Mutational analysis of a minibinder against a MaoC family dehydratase

The target is a MaoC family dehydratase from Nocardioides, and the sequence used may represent one domain of the protein. The binder is a helical miniprotein of 74 residues. All structures here are modeled, and every effect on binding is a prediction drawn from them rather than a measurement.

Target sequence: MRVFTTFEEVAEAAGTDLGTSDWVTIDQRRVNQFADATGDHQWIHVDLERAKQGPFGGTIAHGYLTLSLLPWLGSQVFTLRTPGAKLNYGLNKVRFPNPLLVGRRIRLHVHLAEVSDIPKGKQLVVRHTVEIEDEQKPACVAETVVLLLP

Starting binder sequence: GFSEEERREVAANVEEFRRAAEEIMREVPPGEREAELYKAMREQVAKGKDVFDDAWMIEAAAELMMEIIERLLQ

Structure prediction before any mutation:
């Protein structure tokens, strides 16, 4: 895990890979909990019997679930201990290249794409790739924007 | 997004499946058709996973193929 304590350390890491999380299995219980939380109970996510015969041979996770896991998985890769506030400002773009079959393992790869100055501190652009074990295409690619406000 | 190009790519993938499905209906005994249709669909979905840039395209193709199977088995 990478720990940043100063703005200089963060700036020096611009354009570098910060590392990868451990593998985690995405099971049906987590998908069902996400479906309950969001109201998205489409059969392809939650109906095991229908999905088993369906196009993927099983249920698939919601694309938004893979996006929503970034803070948890990202906490295994790096931590910002810099002075002041850290604000999750938003996202530049999100893509979901590949369906995630429930029961597969995923991990997060983190790339610190940019660090720039803003009037009140620093802006980080962080690229996230949610990799699926033994697959070339990821479940999610997302670019987050973090503000460091001393 | 749903570009016209992306819609054409999905349609082409589904059309390839439709042709395979019609061949199954002609050549496969009635009792074996359902299993062969679902197998063909899973194979076509796998081809889409290699070609399409986004999961929504794969999922859209899969939904259309499911509709085709349902109509053929009625």
């Amino acid at each position: 895990m990478r720990v940043f304590t100063t703005f200089e350390e963060v700036a020096e890491a611009a354009g570098t890979d910060l590392g990868t999380s451990d593998w985690v299995t995405i099971d049906q219980r987590r998908v069902n909990q996400f479906a309950d939380a969001t109201g998205d109970h489409q059969w392809i996510h939650v109906d095991l019997e229908r999905a088993k015969q369906g196009p993927f041979g099983g249920t698939i996770a919601h694309g938004y679930l893979t996006l929503s896991l970034l803070p948890w998985l990202g906490s295994q890769v790096f931590t910002l201990r810099t002075p002041g506030a850290k604000l999750n400002y938003g996202l530049n773009k999100v893509r979901f290249p590949n369906p995630l079959l429930v029961g597969r393992r995923i991990r997060l790869h983190v790339h610190l794409a940019e660090v720039s100055d803003i009037p009140k501190g620093k802006q980080l652009v962080v690229r996230h790739t949610v990799e699926i074990e033994d697959e070339q295409k990821p479940a999610c690619v997302a670019e987050t924007v973090v503000l460091l406000l001393p | 997004g749903f570009s016209e190009e992306e819609r054409r790519e999905v349609a082409a993938n589904v059309e390839e499946f439709r042709r395979a499905a019609e061949e199954i209906m002609r050549e496969v005994p009635p009792g074996e058709r359902e299993a062969e249709l679902y197998k063909a669909m899973r194979e076509q979905v796998a081809k889409g996973k290699d070609v399409f840039d986004d999961a929504w395209m794969i999922e859209a193709a899969a939904e259309l193929m499911m509709e085709i199977i349902e109509r053929l088995l009625q």

The site consists mainly of two target loop segments, G54 to F56 and F96 to P99, together with nearby W43, Q53, E135 and K137. From helix 2 of the starting binder, Y38 lies against target Q53, M41 against G54 and P55, and V45 against F56. Binder R42 touches target P55 and hydrogen bonds to the Q53 backbone. Binder K49 forms a salt bridge with target E135, and both K49 and binder loop residue F52 make backbone hydrogen bonds to target K137. From helix 3, A55 anchors to target F96 through P99, I58 meets F56 and P99, A62 meets P55, and M66 meets W43 and P55.

Each trial mutates the best binder so far, called the current lead, and is compared with it. The starting design is the first lead.

Trial 1. The R42Q, A55W, M66Y variant is predicted to bind the target worse. It yields no reliable bound model, so its contacts cannot be described. All three positions serve the interface in the current lead: R42 in helix 2 bonds to the backbone of target Q53, while in helix 3, A55 sits against target N98 and P99, and M66 against W43 and P55. A bulky tryptophan may not fit where the two backbones come so close, but no single mutation can be blamed. The starting design is kept.

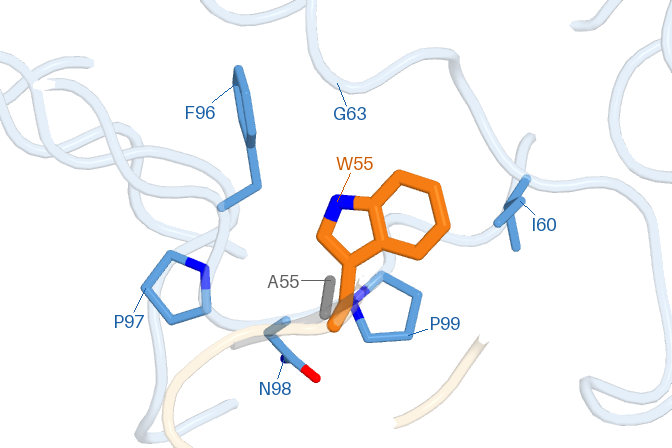
A55W near target I60, G63 and F96 to P99, with the old side chain in gray, the new one in orange and target residues in blue. Here and below, any dashes link polar atoms that lie close in one sampled model; the text follows the consensus of the predictions, so the two can differ.

Trial 2. Carrying Y38Q, the binder forms a predicted interaction with the target that roughly matches that of the current lead. The tyrosine in helix 2 rests against target Q53, whereas glutamine only grazes it. The ring's contact therefore appears to contribute little. The mutation is not carried forward.

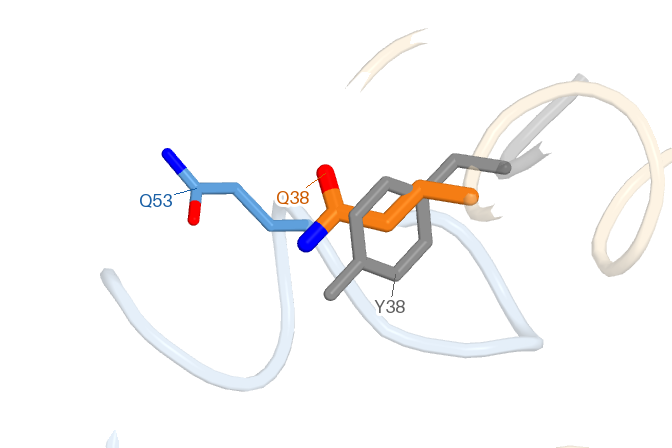
Y38Q shown with target Q53.

Trial 3. Binding is modeled for D54W, which neither helps nor hurts appreciably. The aspartate, in the binder loop before helix 3, makes only glancing contact with target R95, F96 and P97. Tryptophan settles against R95 and P97. Its added packing may be offset by the loss of a negative charge near the arginine. D54 is retained.

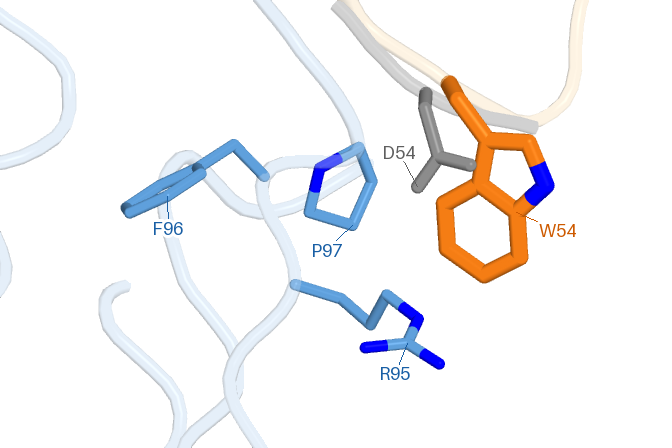
D54W shown with target R95, F96 and P97.

Trial 4. With E59I, predicted binding goes up. The glutamate in helix 3 hardly reaches target F56, I60 and P99, while isoleucine nestles against F56 and I60. Elsewhere, binder A62 gains contact with target F56, and binder E70 forms a salt bridge with target R50. A branched hydrocarbon probably suits this nonpolar patch better than a carboxylate, which is costly to strip of water, and it may help seat the rest of the helix. This variant becomes the current lead.

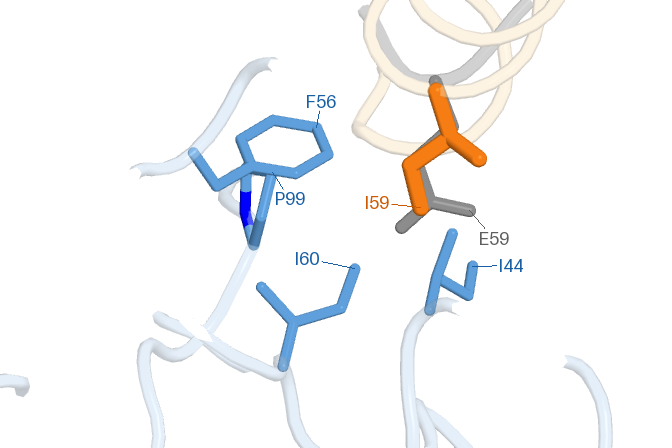
E59I shown with target I44, F56, I60 and P99.

Trial 5. Together, the Y38F, Q44M and I59F substitutions reduce predicted affinity for the target. In helix 2, F38 only brushes target Q53, and position 44 has no lasting target contact as either glutamine or methionine. In helix 3, F59 keeps the contacts with target F56 and I60 and adds P99. However, binder A62 loses target F56, and the salt bridge from binder E70 to target R50 disappears. The larger ring may shift helix 3, although its effect is not separated from those of the other mutations. None is kept.

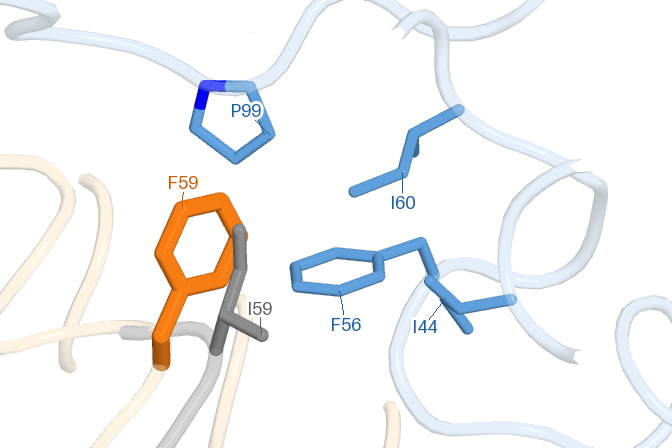
I59F shown with target I44, F56, I60 and P99.

Trial 6. The A55P variant is predicted to bind the target far worse. In the current lead, A55 near the start of helix 3 makes backbone-to-backbone hydrogen bonds with target F96 and P97 and fits against N98 and P99. The variant cannot be placed on the target with confidence. Proline has no amide hydrogen to donate, and its ring would probably crowd this close approach. Crowding could also apply to the tryptophan in trial 1. A55 stays.

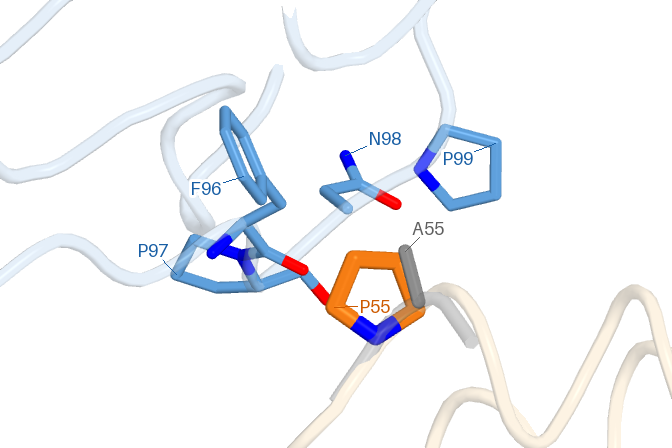
A55P, with the variant laid onto the earlier design's pose, shown with target F96, P97, N98 and P99.

Trial 7. Carrying A62I, the binder is expected to interact with the target much more weakly than the current lead does. The alanine methyl group in helix 3 lies directly against target P55 and F56, and with isoleucine no dependable bound arrangement emerges. The likely reason is that a branched side chain has no room here and holds the helix off the target loop. The mutation is discarded.

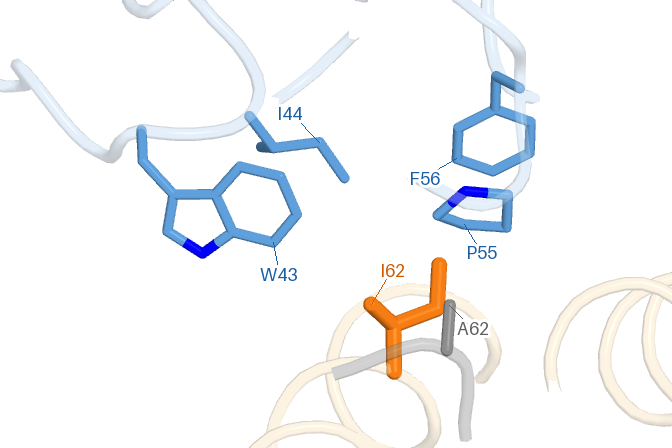
A62I shown with target W43, I44, P55 and F56.

Trial 8. Binding is computed for I58V, which makes little difference either way. Valine is one carbon smaller than isoleucine, yet it keeps this helix 3 position in contact with target F56 and P99. Either branched nonpolar residue seems sufficient to cover the two rings. The current lead is unchanged.

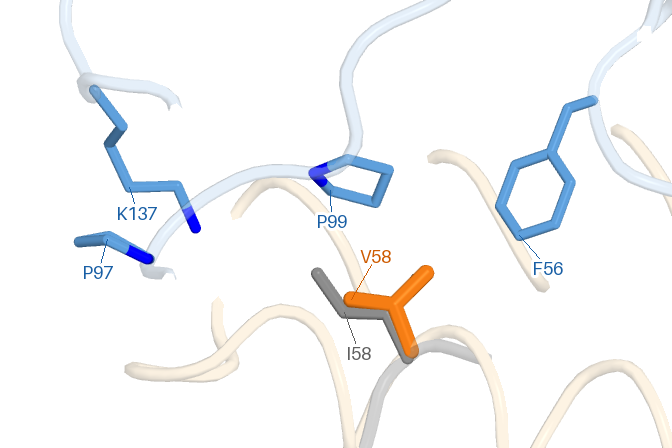
I58V shown with target F56, P97, P99 and K137.

Trial 9. With E43A, predicted binding stays about where it is. Neither glutamate nor alanine at this helix 2 position makes a persistent contact with the target, which is consistent with the charge being dispensable. The mutation is not adopted.

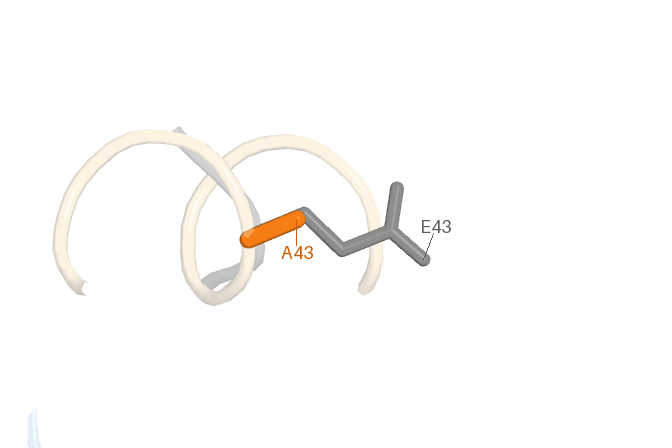
E43A, with no target residue close enough to be drawn.

Trial 10. The A62G substitution enhances predicted affinity for the target. Alanine presses against target P55 and F56, whereas glycine retains only a light touch on P55. Less contact at this position is thus favored, even though glycine usually destabilizes a helix. Taken with trial 7, this suggests that space is so tight that removing even a methyl group lets helix 3 sit more comfortably. This variant becomes the current lead.

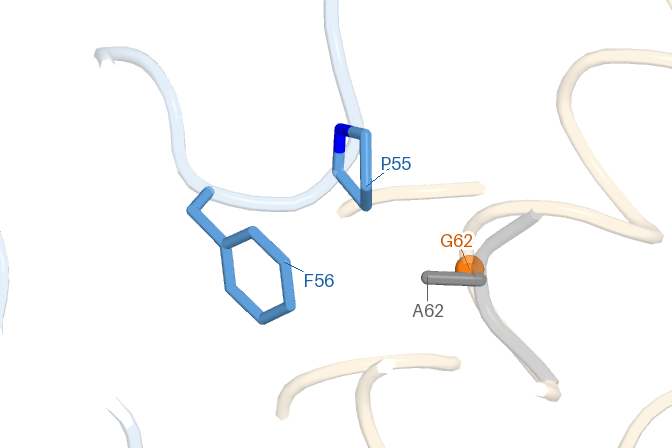
A62G shown with target P55 and F56.

Trial 11. The K49W, F52Y, E70R variant is predicted to bind the target far worse. At position 49 in helix 2, the salt bridge to target E135 and the backbone hydrogen bond to K137 give way to a marginal contact between tryptophan and K137. In the binder loop, Y52 fails to keep the backbone hydrogen bond that F52 makes to target K137. In helix 3, R70 loses the salt bridge to target R50. Losing polar anchors in separate parts of the interface plausibly explains the large drop, but the share of each mutation is unknown. All three are dropped.

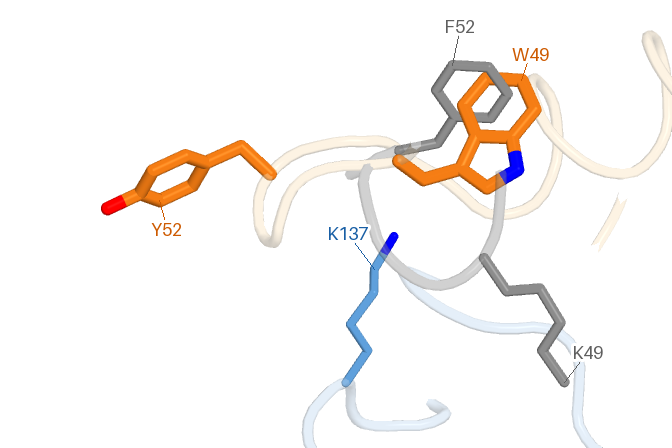
K49W and F52Y, with the old binder laid onto the new pose, shown with target K137.

Trial 12. Carrying N13F, the binder forms a predicted interaction with the target that is stronger than that of the current lead. Position 13 in helix 1 has no stable target contact before or after, and the only change noted at the interface is that binder M66 leaves target P55. The contacts do not explain the gain. Phenylalanine might improve packing within the binder, but that is conjecture. This variant becomes the current lead.

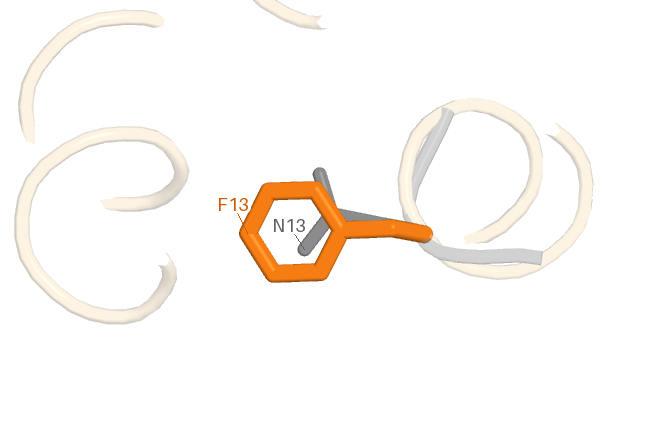
N13F, with no target residue close enough to be drawn.

Trial 13. Binding is modeled for E70K, which hurts it. The glutamate in helix 3 pairs with target R50, while lysine finds no regular partner on the target. Binder M66 regains contact with target P55, apparently without making up the loss. Both lysine here and arginine in trial 11 forfeit the salt bridge and bring a positive charge toward R50, which suggests that this position wants an acid. E70 is retained.

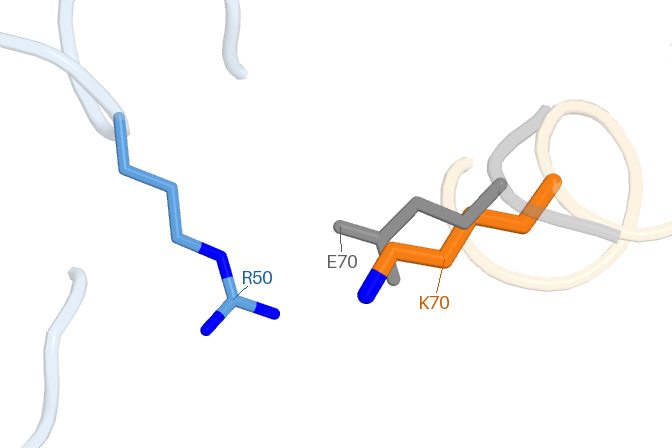
E70K shown with target R50.

Trial 14. With I59R, predicted binding goes down. Arginine makes a hydrogen bond to target Q42 but gives up the isoleucine's packing against F56 and I60, and binder M66 loses contact with target W43. The new polar bond seems a poor exchange for covering the nonpolar patch. Isoleucine is now favored over both charged residues tested here, glutamate and arginine, and it remains in place.

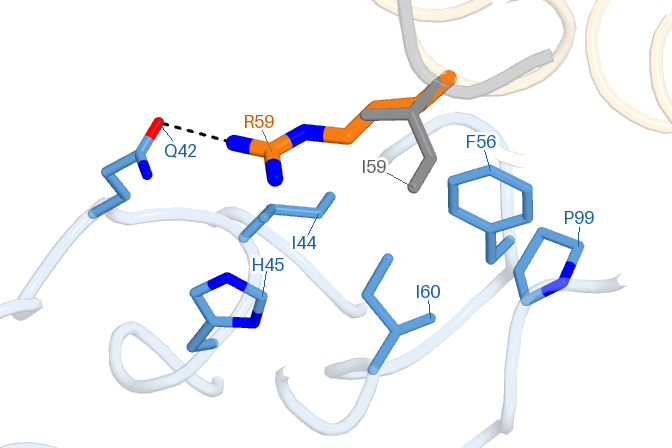
I59R shown with target Q42, I44, H45, F56, I60 and P99.

Trial 15. Together, the E23R, W56H and I58V substitutions enhance predicted affinity for the target. Position 23 in helix 1 stays out of regular contact with the target. In helix 3, H56 loses the tryptophan's faint touch on target F96, and V58 preserves the contacts with target F56 and P99. Binder M66 gains contact with target Q53, while a salt bridge that the current lead has between binder D54 and target R95 is lost. These changes offer no clear explanation. I58V alone is neutral in the earlier background of trial 8, which hints at the other mutations or the combination but isolates neither. All three are carried into the new lead.

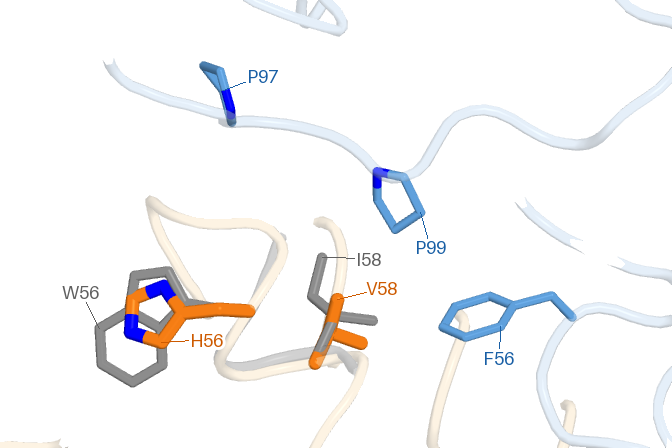
I58V and W56H shown with target F56, P97 and P99.

Trial 16. The G1S, E27R, V28A variant is predicted to bind the target about as well as the current lead. Position 1 is at the binder's N terminus, 27 is in helix 1, and 28 is in the loop that follows. None engages the target consistently before or after mutation, in keeping with the neutral result. The mutations are not retained.

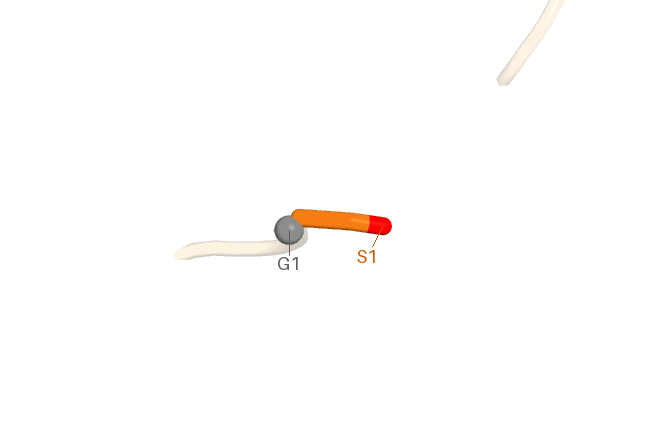
G1S, with no target residue close enough to be drawn.

The best design overall is the variant from trial 15, which carries N13F, E23R, W56H, I58V, E59I and A62G. It is predicted to bind far better than the starting design, and its interface is modeled with confidence.

Final binder sequence: GFSEEERREVAAFVEEFRRAAERIMREVPPGEREAELYKAMREQVAKGKDVFDDAHMVIAAGELMMEIIERLLQ

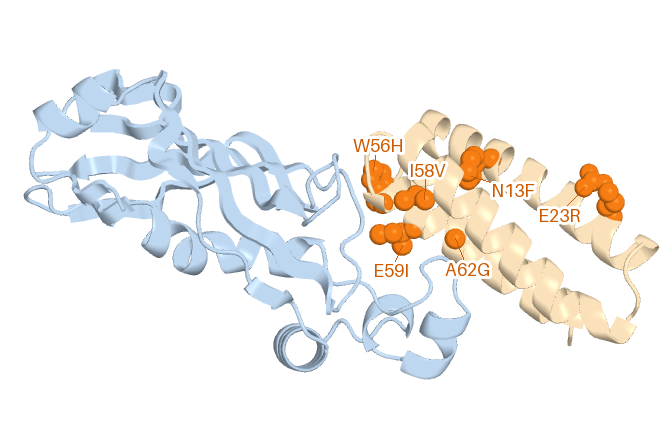
The whole final complex, with the target in pale blue, the binder in pale orange and the side chains that differ from the start as orange spheres.

For this target, the predictions favor a closely fitting nonpolar center around target P55, F56, I60 and P99. Binder helix 3 does best with isoleucine at 59, isoleucine or valine at 58, and glycine at 62. Alanine at 55 allows backbone hydrogen bonds to target F96 and P97. Binder M41, V45 and M66 complete the packing against target G54 to F56 and W43, although none is tested alone.

Around that center, the predictions favor an acid at binder position 70 facing target R50. They also support keeping binder K49 for target E135, the backbone bonds from K49 and F52 to target K137, and the bond from R42 to target Q53, though this evidence comes only from combined mutations. Binder positions 38, 43 and 54 tolerate the single replacements tested, and phenylalanine at 13 is favored despite lying off the interface. The changes the models argue against are proline at 55, bulk at 62, a charged residue at 59 and a positive charge at 70. With less certainty, they also disfavor large aromatic residues at 49, 55 and 59.